# Mutating a minibinder against Mediator subunit 22

The target is subunit 22 of Mediator, the complex that helps regulate transcription by RNA polymerase II, here from the nematode Rhabditophanes sp. KR3021.

Target sequence: MQHSSATKPNATAKTTNKSHANKAMTIQDYKGRLKDNIKSINDNVAQILNCAKTSGPEESVANNTNKFAEYYTTRNEAATRAALILKSADELLRLTQDIKEFLVLRDFSFLTQTVKEAEQRCKTETDGVLVNYDNNVSAINGMIDDIDEEISQNFNLLY

The binding site runs along the target's helices. It is a long hydrophobic strip that includes L34, I38, L49, I85, L86, L92, L93 and L103, bordered by charged residues such as K23, K31, K53, D90, R106 and D107. The starting binder has 87 residues and four helices, and meets the site mainly through helices 1 and 4.

Starting binder: DDDDDDDDEELLSLLEKISEYLKEAAEILAALSGDESEEEKLEILSKVGLSKEEVKEISKNGGLKKAVKEFKKVYKETESLIEIIKS

Predicted complex (target, then binder):
Amino acid sequence: MQHSSATKPNATAKTTNKSHANKAMTIQDYKGRLKDNIKSINDNVAQILNCAKTSGPEESVANNTNKFAEYYTTRNEAATRAALILKSADELLRLTQDIKEFLVLRDFSFLTQTVKEAEQRCKTETDGVLVNYDNNVSAINGMIDDIDEEISQNFNLLY
Amino acid sequence: DDDDDDDDEELLSLLEKISEYLKEAAEILAALSGDESEEEKLEILSKVGLSKEEVKEISKNGGLKKAVKEFKKVYKETESLIEIIKS
């Protein structure tokens, strides 16, 4: 950074920086959602694996009663974790759809802004041409009036 | 135009990471649900230290099979979007 005003550029660059900042925050949101869903899926898979490994001691009688309770708990925990993994899959689908919508809206927004700027330029040029045309017509009418007045004066002088 | 190219490449990279993760997650979940081949199950399960009996108890959970189907659906949709962007 060399100059005191250079950390924030001019209005055009400031507008560009705001548009870039909004895009960067949106893309950063997508990255964060991916990381969060990856973490959630990995954590839930790890919990399913941990539940499977809690089938520790294999003693006979206590094992039968504890094994049934551990089996039921493991099955319920796995079902719960599977539902959370399914929810994360749905969130990844939505993320993919949001990225698709971002790309479509950006392409449409860029095209729309370009067309809007061309329309504004054409409108400005058209208004300028219309003003010049009106000025030219007024000037021509003024010259015609001057000529008509001069002709009328000449007729009067002759007569 | 330059901004569009940079954003497209960054978003394409993100979609490719999503697609790769979905493929890998579907493989792990399929192994846990009992859908994969025996060799693929053994390779994945040996990495996590589970026995075949432990996997059999987990694979009785129909919710994992539903999750695998959903991941495969999302994977296909993500790959389709990647193809559209690359074309």

All structures and binding effects described here are computed by a prediction model, not measured in a laboratory. Each trial mutates the best design so far, called the parent, and is compared with it.

Trial 1. L14H/L29F, both in helix 1, is computed to be unfavorable. In the parent, L14 nestles against the target's Y30, K31, L34 and I99, while L29 rests on target I85. The variant cannot be placed reliably on the target. Histidine brings polarity into a largely greasy patch and phenylalanine adds bulk, so either could be responsible.

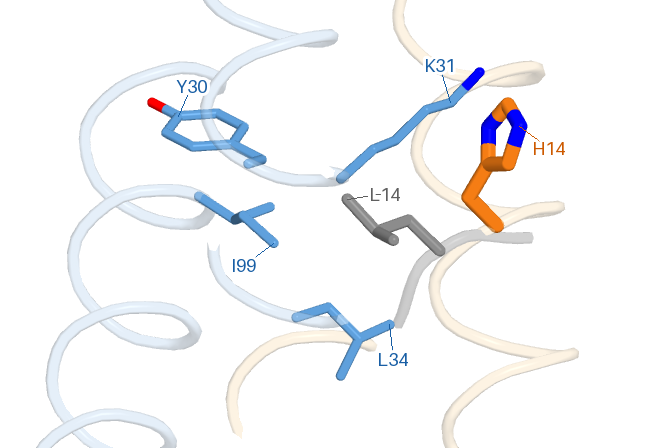
L14H overlaid on the parent's pose beside target Y30, K31, L34 and I99, with the old side chain gray, the new one orange and target residues blue. Here and below, any dashes link polar atoms that lie close in one sampled model; only those that persist from model to model count as bonds in the text.

Trial 2. E10Q/E70N underperforms in silico. E10, in helix 1, lies against target I27 and forms a salt bridge with K31. E70, in helix 4, contacts target L86 and A89, close to the like-charged D90. With both turned into neutral amides, no dependable binding pose emerges. Any relief of repulsion near D90 may be outweighed by the lost salt bridge or by asparagine's shorter reach.

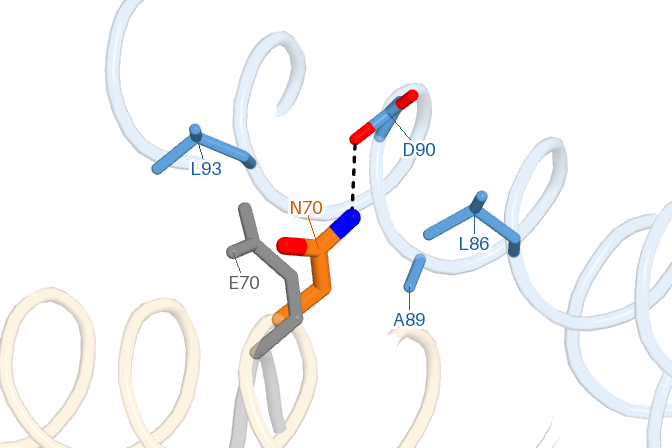
E70N with target L86, A89, D90 and L93.

Trial 3. With I18A/K66G, the modelled interface deteriorates. I18 in helix 1 packs against target L34 and L95, and K66 in helix 4 leans on target L86. The variant's position on the target is uncertain. Both mutations strip away packing surface, and glycine also tends to loosen a helix, but their effects cannot be separated.

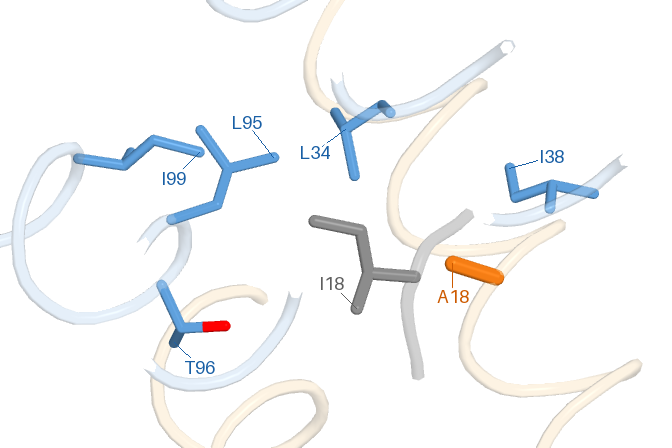
I18A with target L34, I38, L95, T96 and I99.

Trial 4. E10H is computed to be unfavorable. The parent's glutamate touches target I27 and pairs with K31, whereas the histidine variant has no convincing docked arrangement. Histidine, like the glutamine in trial 2, lacks a negative charge, which suggests that the pairing with K31 matters.

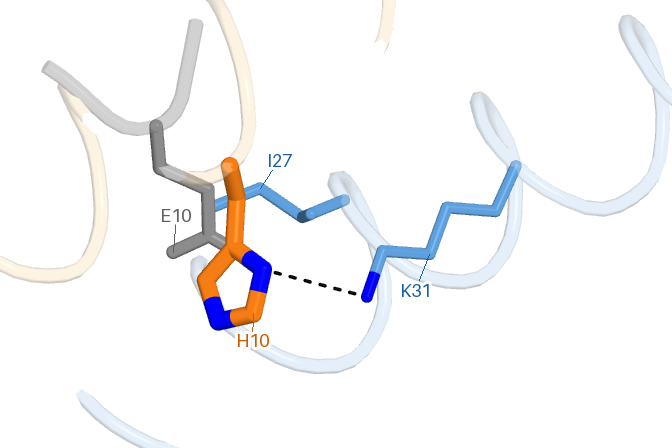
E10H with target I27 and K31.

Trial 5. V74W, in helix 4, underperforms the parent in silico. The small, branched valine fits against the target's L92 and L93, and with tryptophan the prediction does not settle on a pose. Both side chains are hydrophobic, so the likely problem is too little room for the large ring.

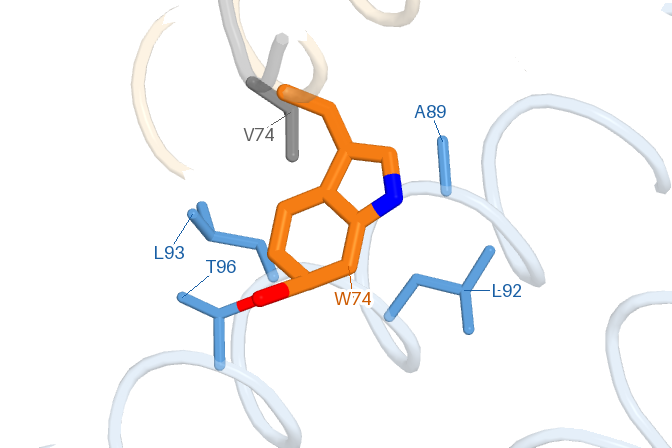
V74W with target A89, L92, L93 and T96.

Trial 6. The modelled interface deteriorates with L50D. This leucine sits in the loop between binder helices 2 and 3, where it packs against target L49 and K53. Aspartate could in principle pair with that lysine, but no reliable complex is predicted. Losing the nonpolar contact probably costs more than the charge can return.

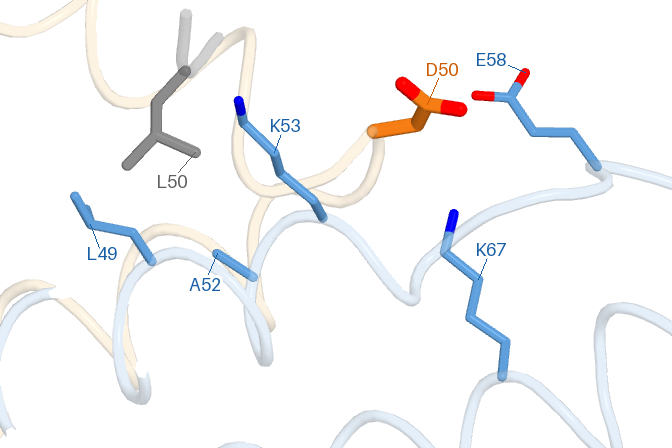
L50D overlaid on the parent's pose, with target L49, A52, K53, E58 and K67.

Trial 7. L50E is computed to be unfavorable. Glutamate reaches farther than aspartate, yet the binder again lacks a trustworthy pose once the leucine against target L49 and K53 is gone. Since acids of both lengths fare poorly, this loop position appears to need hydrophobic character.

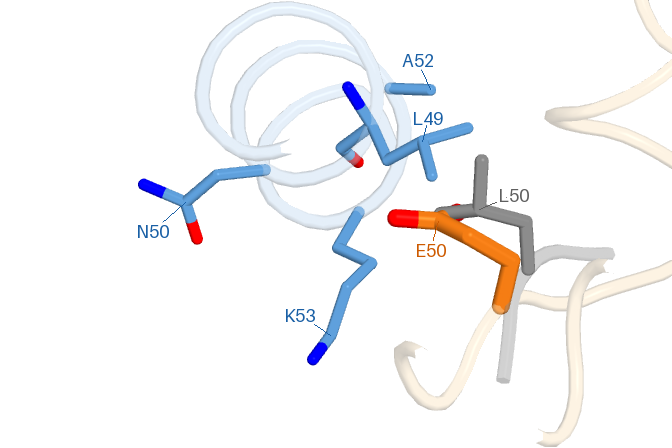
L50E with target L49, N50, A52 and K53.

Trial 8. I84Y outperforms the parent in silico. Near the end of helix 4, the isoleucine makes no lasting contact with the target. Tyrosine is longer and carries a hydroxyl, which forms a hydrogen bond with target D107. The gain plausibly comes from extending the interface at its edge, where no existing contact has to be given up. This variant becomes the parent.

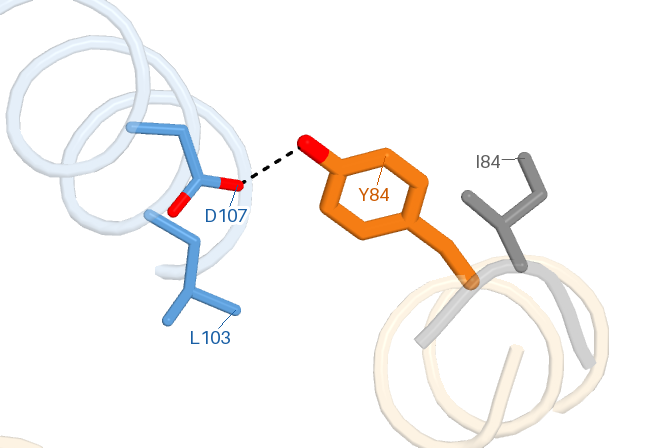
I84Y with target L103 and D107.

Trial 9. With E70D, the modelled interface deteriorates. The glutamate lies across target L86 and A89 near D90, and the aspartate variant cannot be docked with confidence. The charge is unchanged, but the side chain is one carbon shorter, as was the asparagine in trial 2. Glutamate's reach, or its greater preference for helices, may be what counts.

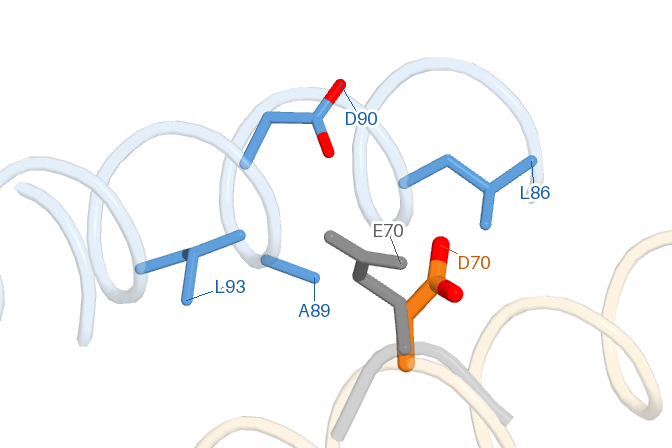
E70D with target L86, A89, D90 and L93.

Trial 10. D7V/G63W is computed to be about neutral. In helix 1, D7 contacts target I27 and forms a salt bridge with K23; valine gives up the bridge and packs against I27 and F102. In helix 4, G63 only grazes target A82, while tryptophan covers A82, A83 and L86. The added packing may offset the lost charge pair. Neither mutation is kept.

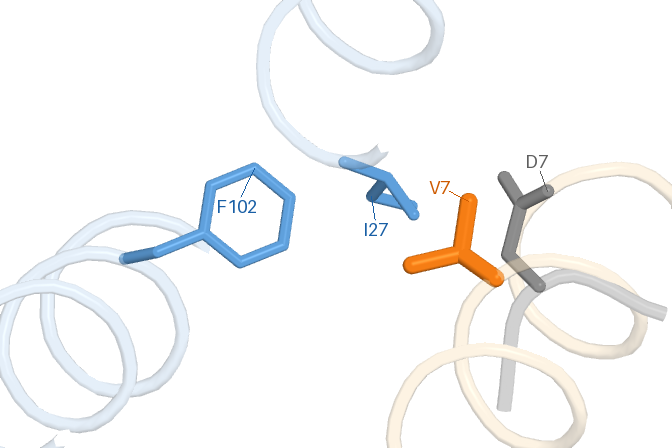
D7V with target I27 and F102, the parent overlaid on the new pose.

Trial 11. E77K, in helix 4, underperforms in silico. The glutamate rests against target L93, which the lysine hardly reaches. The binder's nearby K73 also loses its contact with L93, although binder V48 gains one with target L49. Poorer coverage of L93 may explain the result, perhaps because the two lysines, a helical turn apart, repel each other.

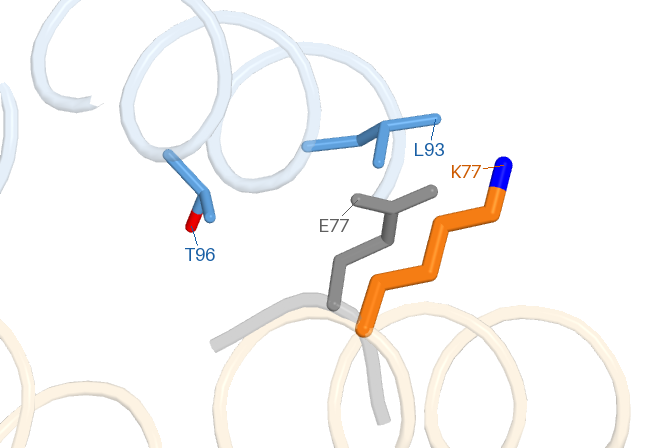
E77K with target L93 and T96.

Trial 12. D8E leaves the modelled interface about as good as before. Either acid at this helix 1 position forms a salt bridge with target R106, so length seems unimportant here. Elsewhere, gains such as binder V48 meeting target L49 and K53 come with losses, including the hydrogen bond from binder Y84 to target D107. The parent keeps D8.

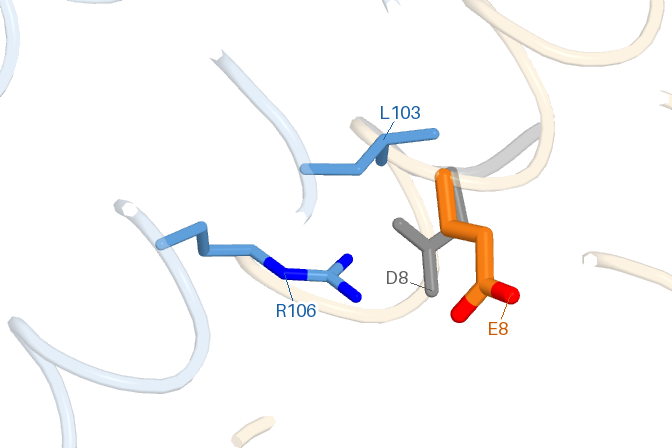
D8E with target L103 and R106.

Trial 13. D3Y performs on a par with the parent in silico. At the start of helix 1, the aspartate touches target H20 and hydrogen bonds to it, while tyrosine merely brushes S19 and K23. That bond appears dispensable, as a polar contact at an exposed edge often is. The mutation is not carried forward.

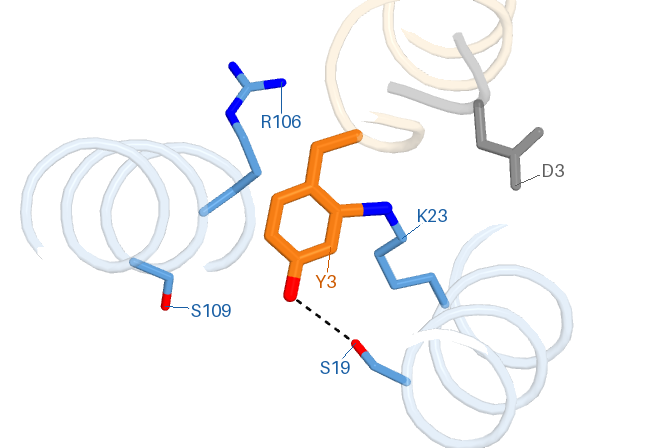
D3Y with target S19, K23, R106 and S109, the parent overlaid on the new pose.

Trial 14. L29K is computed to be strongly unfavorable. In the current parent, this helix 1 leucine makes only light contact with target V45 and I85, yet the lysine variant has no credible pose. Such slight contacts do not account for so large a drop. A charge may be hard to accommodate beside these nonpolar residues, or the leucine may support the binder's own fold.

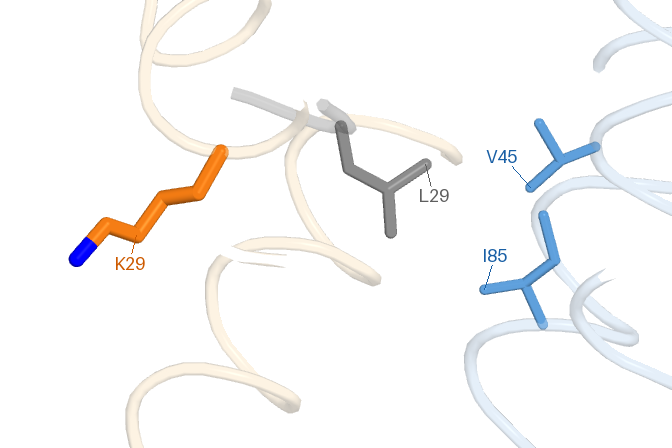
L29K overlaid on the parent's pose, with target V45 and I85.

Trial 15. With E57P, the modelled interface improves greatly. The glutamate in helix 3 only skims target Y71, whereas proline packs against Y71 and T74. The binder's V48, L50 and Y21 also gain contacts with target L49, A52 and N42 respectively, while binder N61 loses a hydrogen bond to the backbone of target A78. Proline often disrupts helices, but here its compact, nonpolar ring seems to suit the aromatic neighbor and may help this region sit closer. The variant becomes the parent.

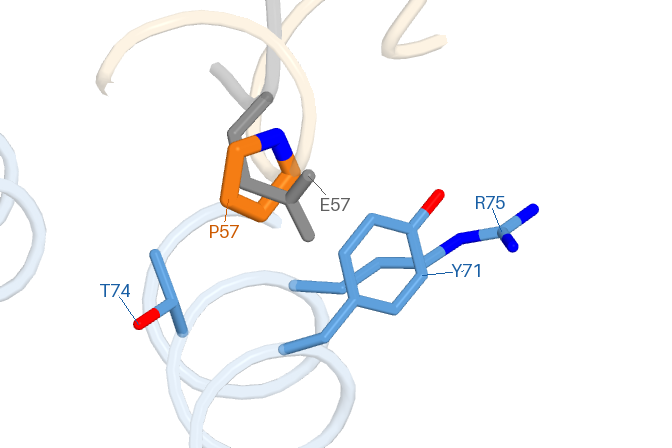
E57P with target Y71, T74 and R75.

Trial 16. Y21F is computed to make little difference. Both rings at this helix 1 position pack against target I38, I41 and N42, but phenylalanine cannot make the tyrosine's hydrogen bond to N42. A hydrogen bond between binder T78 and target T96 disappears too. The ring therefore seems to matter more than its hydroxyl. The parent retains Y21.

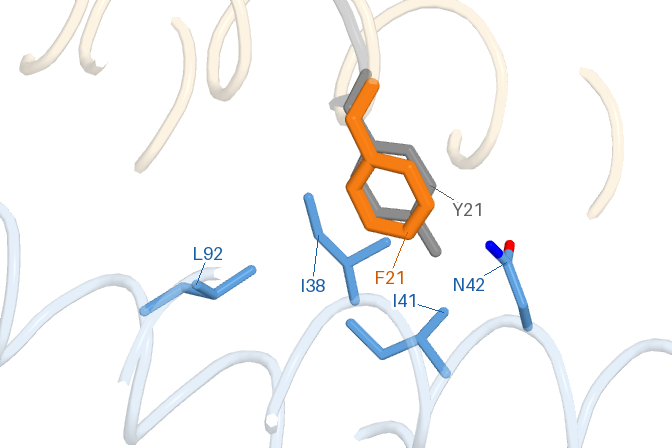
Y21F with target I38, I41, N42 and L92.

Trial 17. V74M underperforms by a wide margin in silico. Methionine keeps the valine's contacts with target L92 and L93 and also reaches A89. However, binder E70 loses its packing against target A89 and D90, and binder K73 comes away from L93. Together with the tryptophan result, this suggests that a larger side chain here pushes helix 4 out of its close fit.

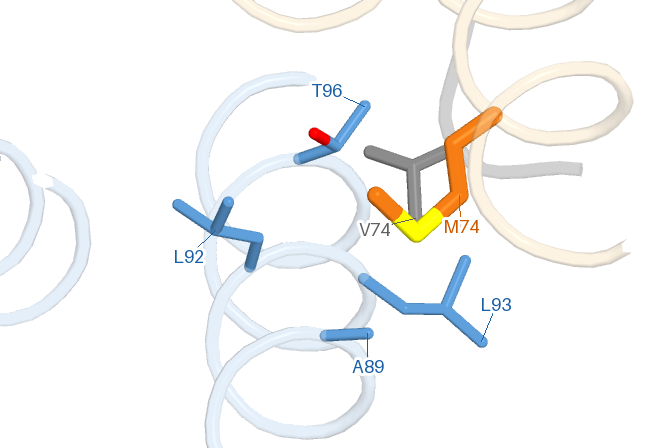
V74M with target A89, L92, L93 and T96.

Trial 18. I18F/K41Q is computed to be favorable. In this parent, I18 packs against target L34, and phenylalanine extends that contact to I38 and L92. Meanwhile, binder L11 loses touch with target I27, Y30 and F102. Position 41, in binder helix 2, has no persistent target contact as either lysine or glutamine. Better filling of the hydrophobic strip is a plausible explanation, but neither mutation is tested alone, so the gain belongs to the pair. Both are kept.

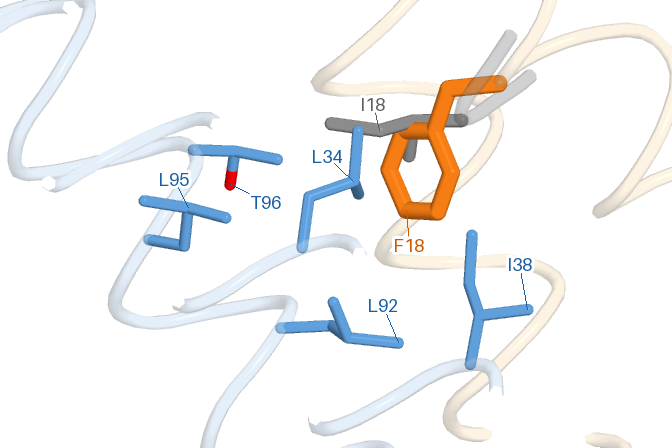
I18F with target L34, I38, L92, L95 and T96.

The best design overall is the one from trial 18, carrying I18F/K41Q/E57P/I84Y. It far outperforms the starting binder in silico, and its interface is predicted with confidence.

Final binder: DDDDDDDDEELLSLLEKFSEYLKEAAEILAALSGDESEEEQLEILSKVGLSKEEVKPISKNGGLKKAVKEFKKVYKETESLIEYIKS

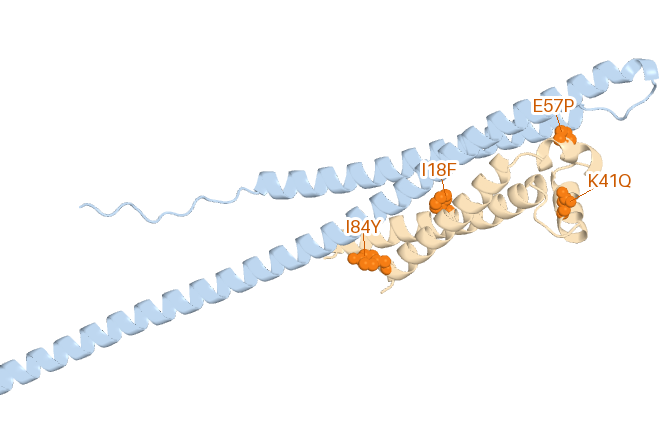
The final complex, with the target pale blue, the binder pale orange and the side chains that differ from the start as orange spheres.

For this target, the predictions favor hydrophobic side chains sized to their place along the strip. In binder helix 1, L14 and F18 cover target L34, with F18 also reaching I38 and L92. Position 21 accepts either tyrosine or phenylalanine, and leucine is preferred at 29, beside target I85. In helix 4, F71 meets target I41, I85 and A89, and position 74 favors a small valine against L92 and L93. At one end of the site, the binder does best with leucine at 50 against target L49 and proline at 57 against Y71. At the other, it benefits from tyrosine at 84, within reach of target D107.

Among the binder's charged residues, the predictions favor glutamate at 10, opposite target K31, and at 70 and 77, along target L86 and L93. The tip of helix 1 is more forgiving, tolerating tyrosine at 3 and either acid at 8. They disfavor acids at 50, lysine at 29 or 77, extra bulk at 74, a shorter side chain at 70, and losing the negative charge at 10.